# An antibody Fv against a Campylobacter XRE-family regulator

The starting design is an antibody Fv that sits across a short helix and the adjoining loops of its target, an XRE-family transcriptional regulator from Campylobacter.

Target: MPGINYKDVLKEQLKDEEFKKEYDTLKDEFDLLNGLLKARNEANLTQASLAAKMGIKQSAVARIESGKLDIKYSTILSYLNACGKKIAII

Starting design: VH: EVQLVQSGAEVKKPGASVKVSCKASGYTFTYSAMHWVRQAPGQGLEWIGYILPHDGETTYRRKFQGRVTMTADTSTSTVYMELSSLRSEDTAVYYCARLSTETMVLDYWGQGTLVTVSS VL: DVQVTQSPSSLSASVGDRVTITCRSSQSHKDGEGNDTLSWYLHKPGKAPQLLIYEASTRASGVPDRFSGSGSGTDFTLTISSLQPEDFATYYCQQHDGLRLTFGQGTKVEIK

A model of the two together, with the target as the first chain:
């Protein structure tokens, strides 16, 4: 189907209340993960040096950044604090 | 091969300071915390504190707060521990030990530095 | 403050004996993966301490299988199934909470 704009299809599906709710949930989780990765990069930390600052295994940092697990709130705070960042509600 | 090589034995008088060095090789120095542990004659192992060579962040056991200073020199991959206001009770063998970020345990230790405090 | 207590403080044993050392912590500490943060070390005079067991029951690389660790929460055990001549040493358990460490007082294993 040449000429179909993928964003136009997405906009139409987001009008469905049930689909929009599922999409928003996934987007928020990816935005948080990207925020974590950005925080570590801005702090000039590797996964190894961040792990050392957090007092956890390097593999645990890798798993946090993989997006494959349900992350505890306390873990997110520890991660961001080690990067010199804070959570803000806007 | 990971190695931690410490400076040699020291003899000090009460009230002096001592600075022990620990040179690391065989791994990325800034990726692991370096701990200091001592053993006085007839006593068990006693944790002193750690330094994160990445940014120089330190934490000390409360007993040593105000008397111990740890520093790191990333250009030489060397950690220093300075203990001031020495007492006879500070006579001990002082070890540096690397914390593995794979296991979170002290997997490599220096050979130890004997510090003797005598009047 | 975390307190870590070993029992016994010393013991006498013969080559071939089964030796059991216990370690009790005043608080349970687990890492973010649910592993107990309890380790065992061997220490001989004039030598650096040597890691034996971590995460309560995992043998470190190169440690003979006669050494085993067990327990969880606040109560832990190191077992040497058949004591060898090189095993006469002082043994320490160590708990960590993040990067803060607490050693037990040690258990000296002596020749009978």
């Amino acid at each position: 189907m040449p000429g179909i704009n993928y964003k136009d299809v997405l906009k139409e599906q987001l009008k469905d209340e049930e689909f929009k709710k599922e999409y928003d949930t996934l987007k928020d989780e990816f935005d948080l993960l990207n925020g974590l990765l950005k925080a570590r990069n801005e702090a000039n930390l590797t996964q190894a040096s961040l792990a050392a600052k957090m007092g956890i295994k390097q593999s645990a940092v890798a798993r946090i950044e993989s997006g494959k697990l349900d992350i505890k709130y306390s873990t997110i705070l520890s991660y961001l604090n080690a990067c010199g960042k804070k959570i803000a509600i806007i | 091969e990971v190695q931690l090589v410490q400076s040699g034995a020291e003899v000090k008088k009460p009230g002096a300071s001592v600075k022990v060095s620990c040179k690391a090789s065989g791994y990325t120095f800034t990726y692991s915390a370096m701990h200091w542990v001592r053993q006085a004659p007839g006593q068990g192992l006693e944790w002193i504190g750690y330094i994160l060579p990445h940014d120089g962040e330190t934490t000390y056991r409360r007993k040593f707060q105000g008397r111990v200073t740890m520093t790191a020199d990333t250009s030489t991959s060397t950690v220093y521990m300075e203990l001031s206001s020495l007492r006879s009770e500070d006579t001990a063998v002082y070890y540096c030990a690397r914390l593995s970020t794979e296991t979170m345990v002290l997997d490599y230790w220096g050979q130890g530095t004997l510090v003797t405090v005598s009047s | 403050d975390v307190q870590v207590t070993q029992s016994p403080s010393s013991l006498s044993a013969s080559v071939g004996d089964r030796v059991t050392i216990t370690c009790r912590s005043s608080q349970s500490h687990k890492d973010g993966e649910g592993n107990d943060t309890l380790s065992w070390y061997l220490h001989k005079p004039g030598k650096a301490p040597q890691l034996l067991i971590y995460e309560a029951s995992t043998r470190a690389s190169g440690v003979p299988d006669r050494f085993s660790g067990s327990g969880s929460g606040t109560d832990f055990t190191l077992t040497i199934s058949s004591l060898q001549p090189e095993d006469f040493a002082t043994y320490y358990c160590q708990q960590h909470d993040g990067l803060r460490l607490t050693f037990g007082q040690g258990t000296k294993v002596e020749i009978k």

Every structure and binding outcome here comes from prediction, and none from measurement. Binder residues carry H: or L: for the heavy or light chain, while target residues have no prefix. Numbering is sequential along each chain.

The heavy chain covers the helix. H:Tyr31 rests against Thr46 and Ala48, H:His54 against Leu45 and Ser49, and H:Leu52 against Ala52 and Lys53, while H:Asp55 and H:Glu57 form salt bridges with Lys53. H:Thr101 touches Ala52 and shares a main-chain hydrogen bond with Gln58. After the helix, the loop from Gly55 to Lys57 lies under H:Met104, with L:Leu99 meeting Gly55. L:Glu33 and L:Glu55 pair with Lys57, and L:Glu33 also reaches Arg63.

Each round makes swaps in the best design so far, called the parent.

## 1. H:E57Q and L:D31I

With H:E57Q in CDR-H2 and L:D31I in CDR-L1, computed binding goes down sharply. In the parent, H:Glu57 pairs with Lys53 and L:Asp31 grazes Lys57. Both swaps remove negative charge near a lysine, a plausible cause, but the variant cannot be placed reliably on the target. The parent stays.

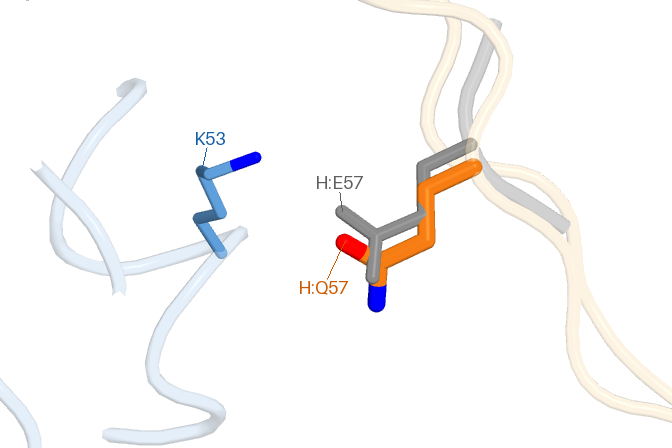
H:E57Q beside Lys53, with the old side chain gray, the new one orange and the target blue. Only one of the repeated predictions is pictured each time, with dashes for its possible hydrogen bonds; the discussion ignores those that don't recur across predictions.

## 2. L:G32L and L:H96R

Computed binding goes up when L:G32L in CDR-L1 accompanies L:H96R in CDR-L3. Neither old residue has a stable target contact. Now L:Leu32 lies against Ile56, and L:Arg96 hydrogen-bonds to the Gly55 backbone. Either the nonpolar contact or the bond to this loop could account for the gain. Both swaps enter the new parent.

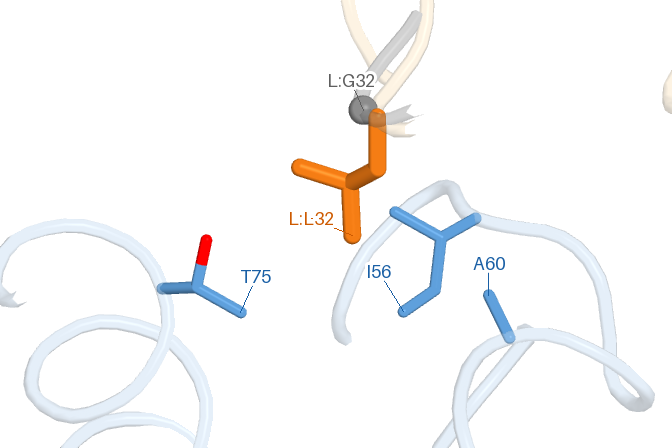
L:G32L with Ile56, Ala60 and Thr75.

## 3. L:L99F

The single CDR-L3 swap L:L99F sends computed binding far down. Leucine fits against Gly55, which has no side chain and so allows a close approach to the backbone. A rigid, larger ring may not suit that space, though there is no dependable model of the complex to show it. Leucine is retained.

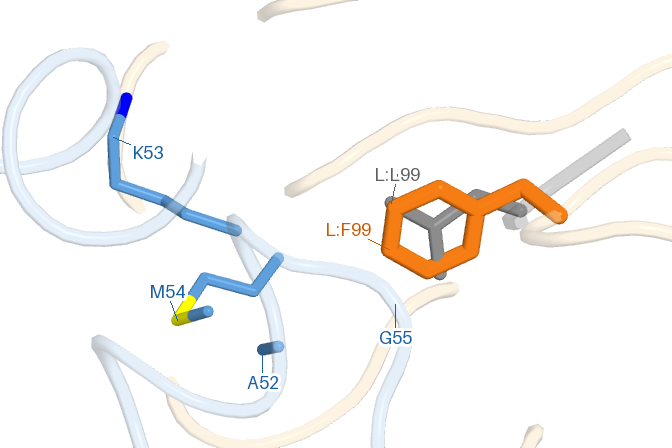
L:L99F with Ala52, Lys53, Met54 and Gly55.

## 4. H:T101R and L:L99Y

Pairing H:T101R in CDR-H3 with L:L99Y brings computed binding down. Arginine keeps the main-chain bond to Gln58 and adds hydrogen bonds to the backbone of Ala51 and Ile56. Tyrosine stays against Gly55 and bonds to the Ala52 backbone. Elsewhere, however, H:Tyr31 leaves Thr46 and Ala48 for Ser49, and H:Leu52 loses Lys53. The larger residues may gain their local bonds at the expense of the wider fit. Neither is kept.

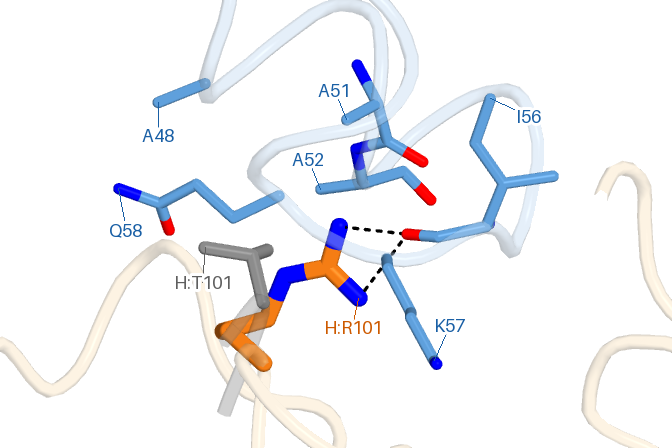
H:T101R with Ala51, Ala52, Ile56 and Gln58.

## 5. H:L52K and L:N35Y

This round combines H:L52K in CDR-H2 with L:N35Y in CDR-L1, and computed binding goes down. Lysine exchanges leucine's contact with Ala52 and Lys53 for a hydrogen bond to the Lys53 backbone. L:Tyr35, like the asparagine, only brushes Lys57. H:His54 and H:Tyr31 shift partners, and L:Asp31 gains a salt bridge with Lys57. Lost nonpolar cover on the helix probably contributes to the decline, and the parent stands.

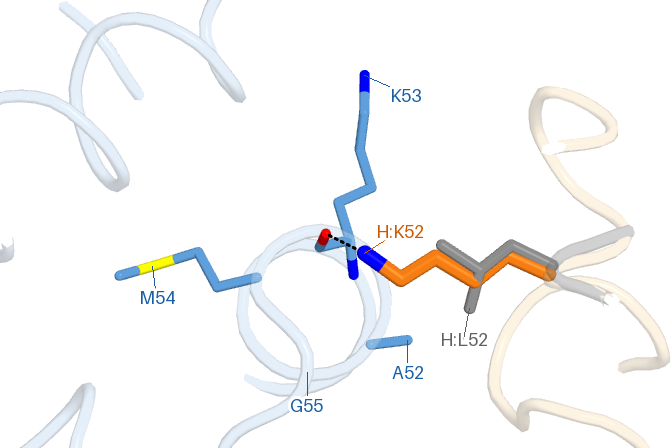
H:L52K near Ala52 and Lys53, with the old binder laid onto the new pose.

## 6. L:E33R and L:R96S

After L:E33R and L:R96S, computed binding goes down steeply. The first swap puts a positive charge where glutamate paired with Lys57, and the second removes the arginine that reached Gly55. Repulsion and a lost hydrogen bond are both reasonable explanations, but the variant has no trustworthy placement. Both swaps are dropped.

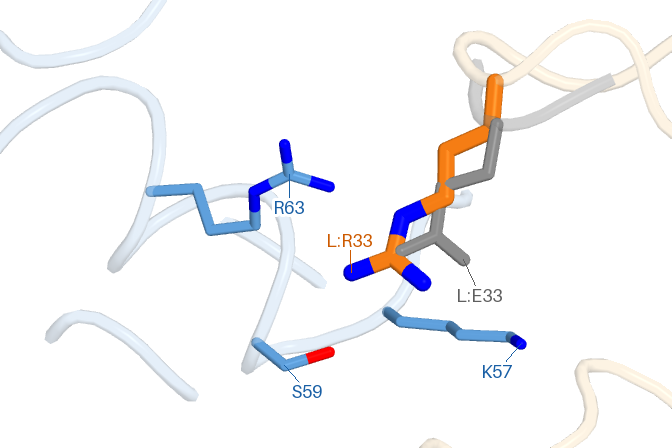
L:E33R with Lys57, Ser59 and Arg63.

## 7. H:S32D and H:D55S

Computed binding goes down with H:S32D in CDR-H1 and H:D55S in CDR-H2. H:Ser55 gives up the salt bridge to Lys53, and H:Asp32, replacing a serine at the edge of Ala52, finds no lasting partner. H:His54 also loses Leu45 and Ser49, although L:Leu32 gains Thr75. The net charge is unchanged, which suggests that an acid's location matters. The parent remains.

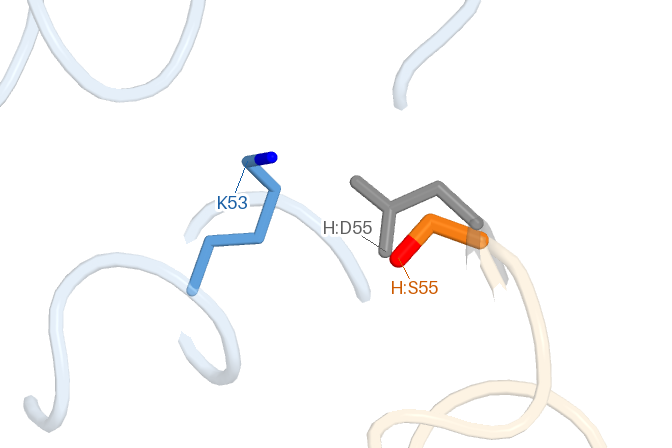
H:D55S beside Lys53.

## 8. L:E33D and L:G98R

Together, L:E33D and L:G98R move computed binding up. The shorter acid pairs with Arg63 instead of Lys57, and L:Asp31 picks up Lys57, so each basic residue has its own CDR-L1 partner. Where glycine only skimmed Gly55, L:Arg98 reaches the Met54 backbone with a hydrogen bond. The contributions cannot be separated here, and both swaps are carried forward.

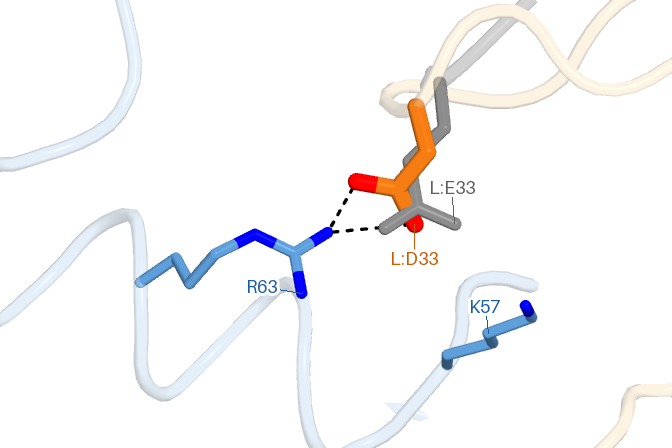
L:E33D with Lys57 and Arg63.

## 9. H:T30V and L:L99F

H:T30V in CDR-H1, combined with L:L99F, takes computed binding down by a wide margin. Valine loses only a faint contact with Ser49. Phenylalanine spreads from Ala52 to Gly55, while H:Thr101 loses Ala51 and H:Tyr31 trades Thr46 for Ser49. Given round 3, the ring is the likelier cause: it touches more of the target but seems to disturb the fit. The variant is set aside.

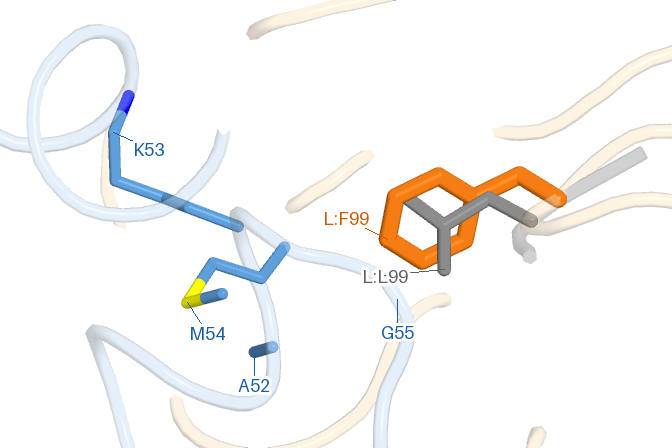
L:L99F beside the stretch from Ala52 to Gly55.

## 10. H:L52E

On its own, H:L52E drives computed binding far down. Leucine covers Ala52 and Lys53, whereas the glutamate variant yields no reliable arrangement. Even beside a lysine, a carboxylate may cost too much to strip of water at this spot. The lysine in round 5 is consistent with a preference for a nonpolar residue, and leucine stays.

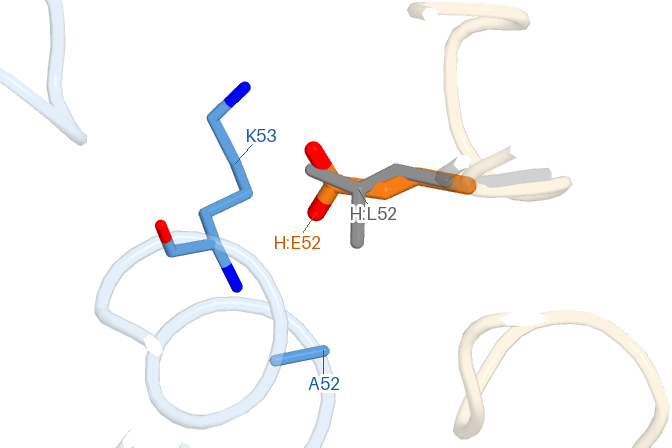
H:L52E with Ala52 and Lys53.

## 11. H:H54S and H:T101S

Computed binding holds about level with H:H54S and H:T101S. H:Ser54 loses histidine's contact with Leu45 and merely grazes Ser49 and Lys53. H:Ser101 no longer rests on Ala51 and Ala52 but preserves the main-chain bond to Gln58, which needs no particular side-chain group. The lost contacts appear to contribute little. With no gain, the parent is kept.

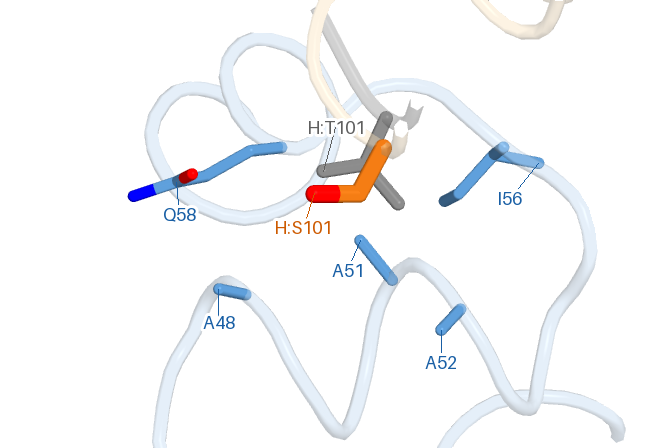
H:T101S with Ala51, Ala52 and Gln58.

## 12. H:M104Y

With H:M104Y in CDR-H3, computed binding goes down heavily. Flexible methionine lies along Gly55, Ile56 and Lys57. Tyrosine is broader and stiffer and may be unable to follow the loop, although the predicted complex is too uncertain to confirm a clash. Methionine remains.

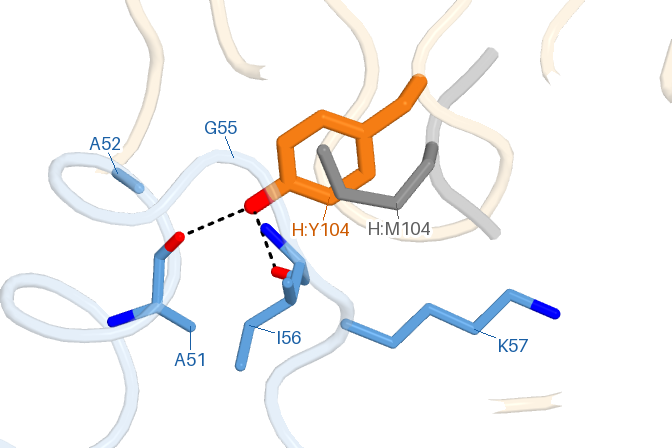
H:M104Y with Gly55, Ile56 and Lys57.

## 13. L:R96L and L:R98L

The CDR-L3 swaps L:R96L and L:R98L push computed binding down. The hydrogen bonds to the Gly55 and Met54 backbone disappear, since a leucine side chain has no donor. L:Leu96 makes no stable contact, and L:Leu98 only skims those residues. This stretch of backbone appears to favor polar partners here, and both arginines stay.

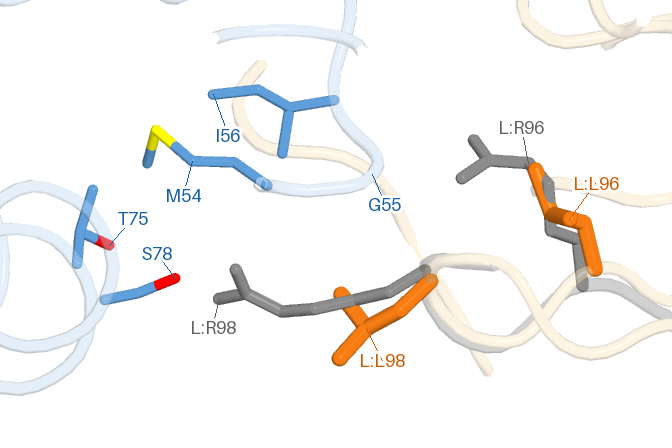
L:R96L and L:R98L with Met54, Gly55 and Ile56.

## 14. H:E102D and L:L32N

H:E102D and L:L32N leave computed binding essentially unchanged. The CDR-H3 acid stays at the fringe of Lys57 in either form. L:Asn32 replaces leucine's contact with Ile56 by a hydrogen bond to Thr75, apparently a roughly even exchange. The parent continues with its glutamate and leucine.

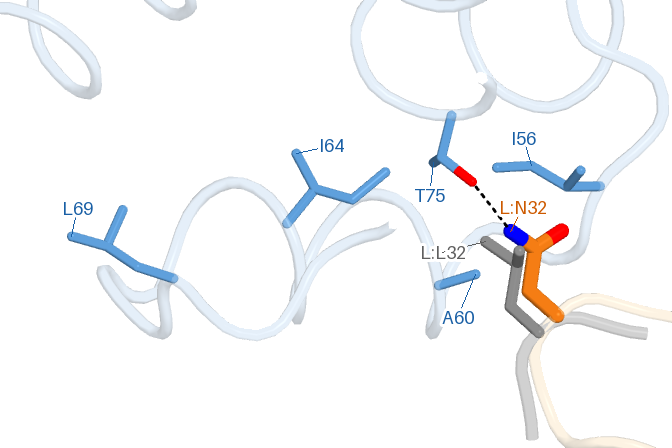
L:L32N with Ile56, Ala60 and Thr75.

## 15. L:R96T

Computed binding goes down with L:R96T alone. The bond to the Gly55 backbone is lost, and nothing replaces it. Threonine can donate a hydrogen bond but is probably too short to do so from here. This round isolates a contribution from L:Arg96, which is retained.

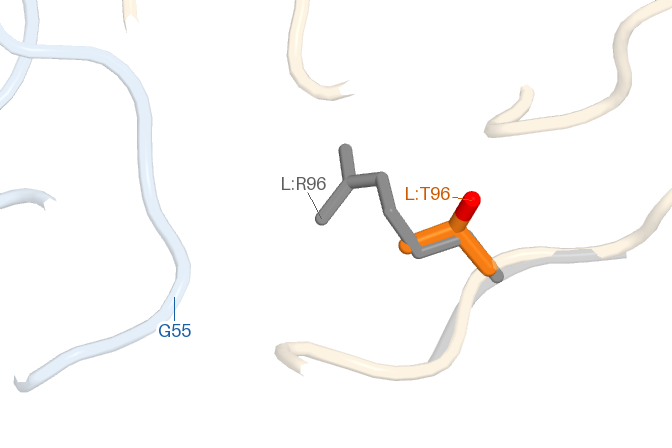
L:R96T beside Gly55.

## 16. H:E57R and L:R96Y

When H:E57R joins L:R96Y, computed binding goes down. Tyrosine is long enough to keep a hydrogen bond to the Gly55 backbone, and it also lies against that residue. H:Arg57 loses the salt bridge and brings a like charge near Lys53. The charge reversal is the more likely cause, though it is not tested alone. Neither swap is adopted.

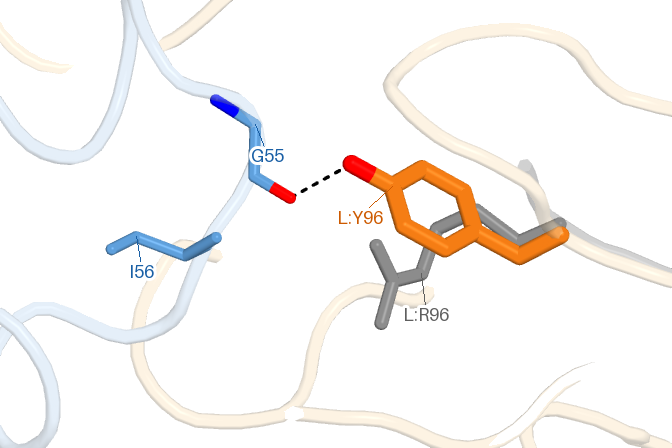
L:R96Y with Gly55 and Ile56.

## 17. H:Y31D

The CDR-H1 swap H:Y31D sends computed binding up. Tyrosine rests against Thr46 and Ala48; aspartate keeps the Ala48 contact and hydrogen-bonds to Thr46. These residues lie at the amino-terminal end of a helix, where a small acid is often well suited, which may add to the benefit. The swap is kept.

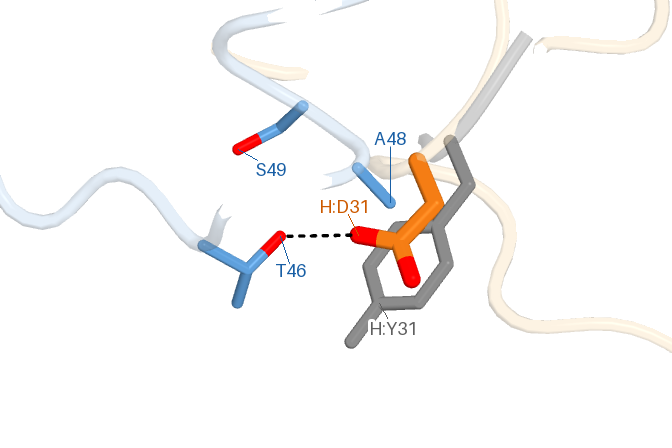
H:Y31D with Thr46, Ala48 and Ser49.

## The final design

The round 17 variant is the best of the series. It carries H:Y31D, L:G32L, L:E33D, L:H96R and L:G98R, and its computed binding is far above that of the start. Its interface is predicted with moderate confidence. In this model H:His54 bonds to the Asn44 backbone, while the bond from L:Arg98 to Met54 is not among the main contacts.

Final design: VH: EVQLVQSGAEVKKPGASVKVSCKASGYTFTDSAMHWVRQAPGQGLEWIGYILPHDGETTYRRKFQGRVTMTADTSTSTVYMELSSLRSEDTAVYYCARLSTETMVLDYWGQGTLVTVSS VL: DVQVTQSPSSLSASVGDRVTITCRSSQSHKDLDGNDTLSWYLHKPGKAPQLLIYEASTRASGVPDRFSGSGSGTDFTLTISSLQPEDFATYYCQQRDRLRLTFGQGTKVEIK

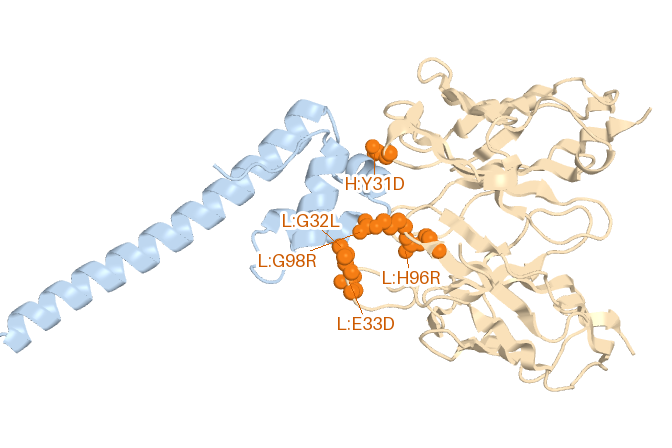
The final complex, with the target pale blue, the binder pale orange and side chains that differ from the start as orange spheres.

## What this target wants from a binder

The predictions favor acids facing the target's basic residues: H:Asp55 and H:Glu57 at Lys53, L:Asp31 and L:Glu55 at Lys57, and L:Asp33 at Arg63. The support for these comes from contacts and paired swaps. Single swaps support nonpolar, nonaromatic side chains at H:Leu52, H:Met104 and L:Leu99, over the surface from Ala52 to Lys57. They also favor a long donor such as L:Arg96 for the Gly55 backbone and a small acceptor such as H:Asp31 for Thr46.

H:His54, H:Thr101, H:Glu102 and L:Leu32 appear more tolerant, accepting the small polar replacements tried. The predictions disfavor aromatic rings in place of L:Leu99 or H:Met104, charge in place of H:Leu52, shorter replacements for L:Arg96, and removal or reversal of the acids around Lys53 and Lys57. Added contacts seem to help only when the rest of the interface stays seated.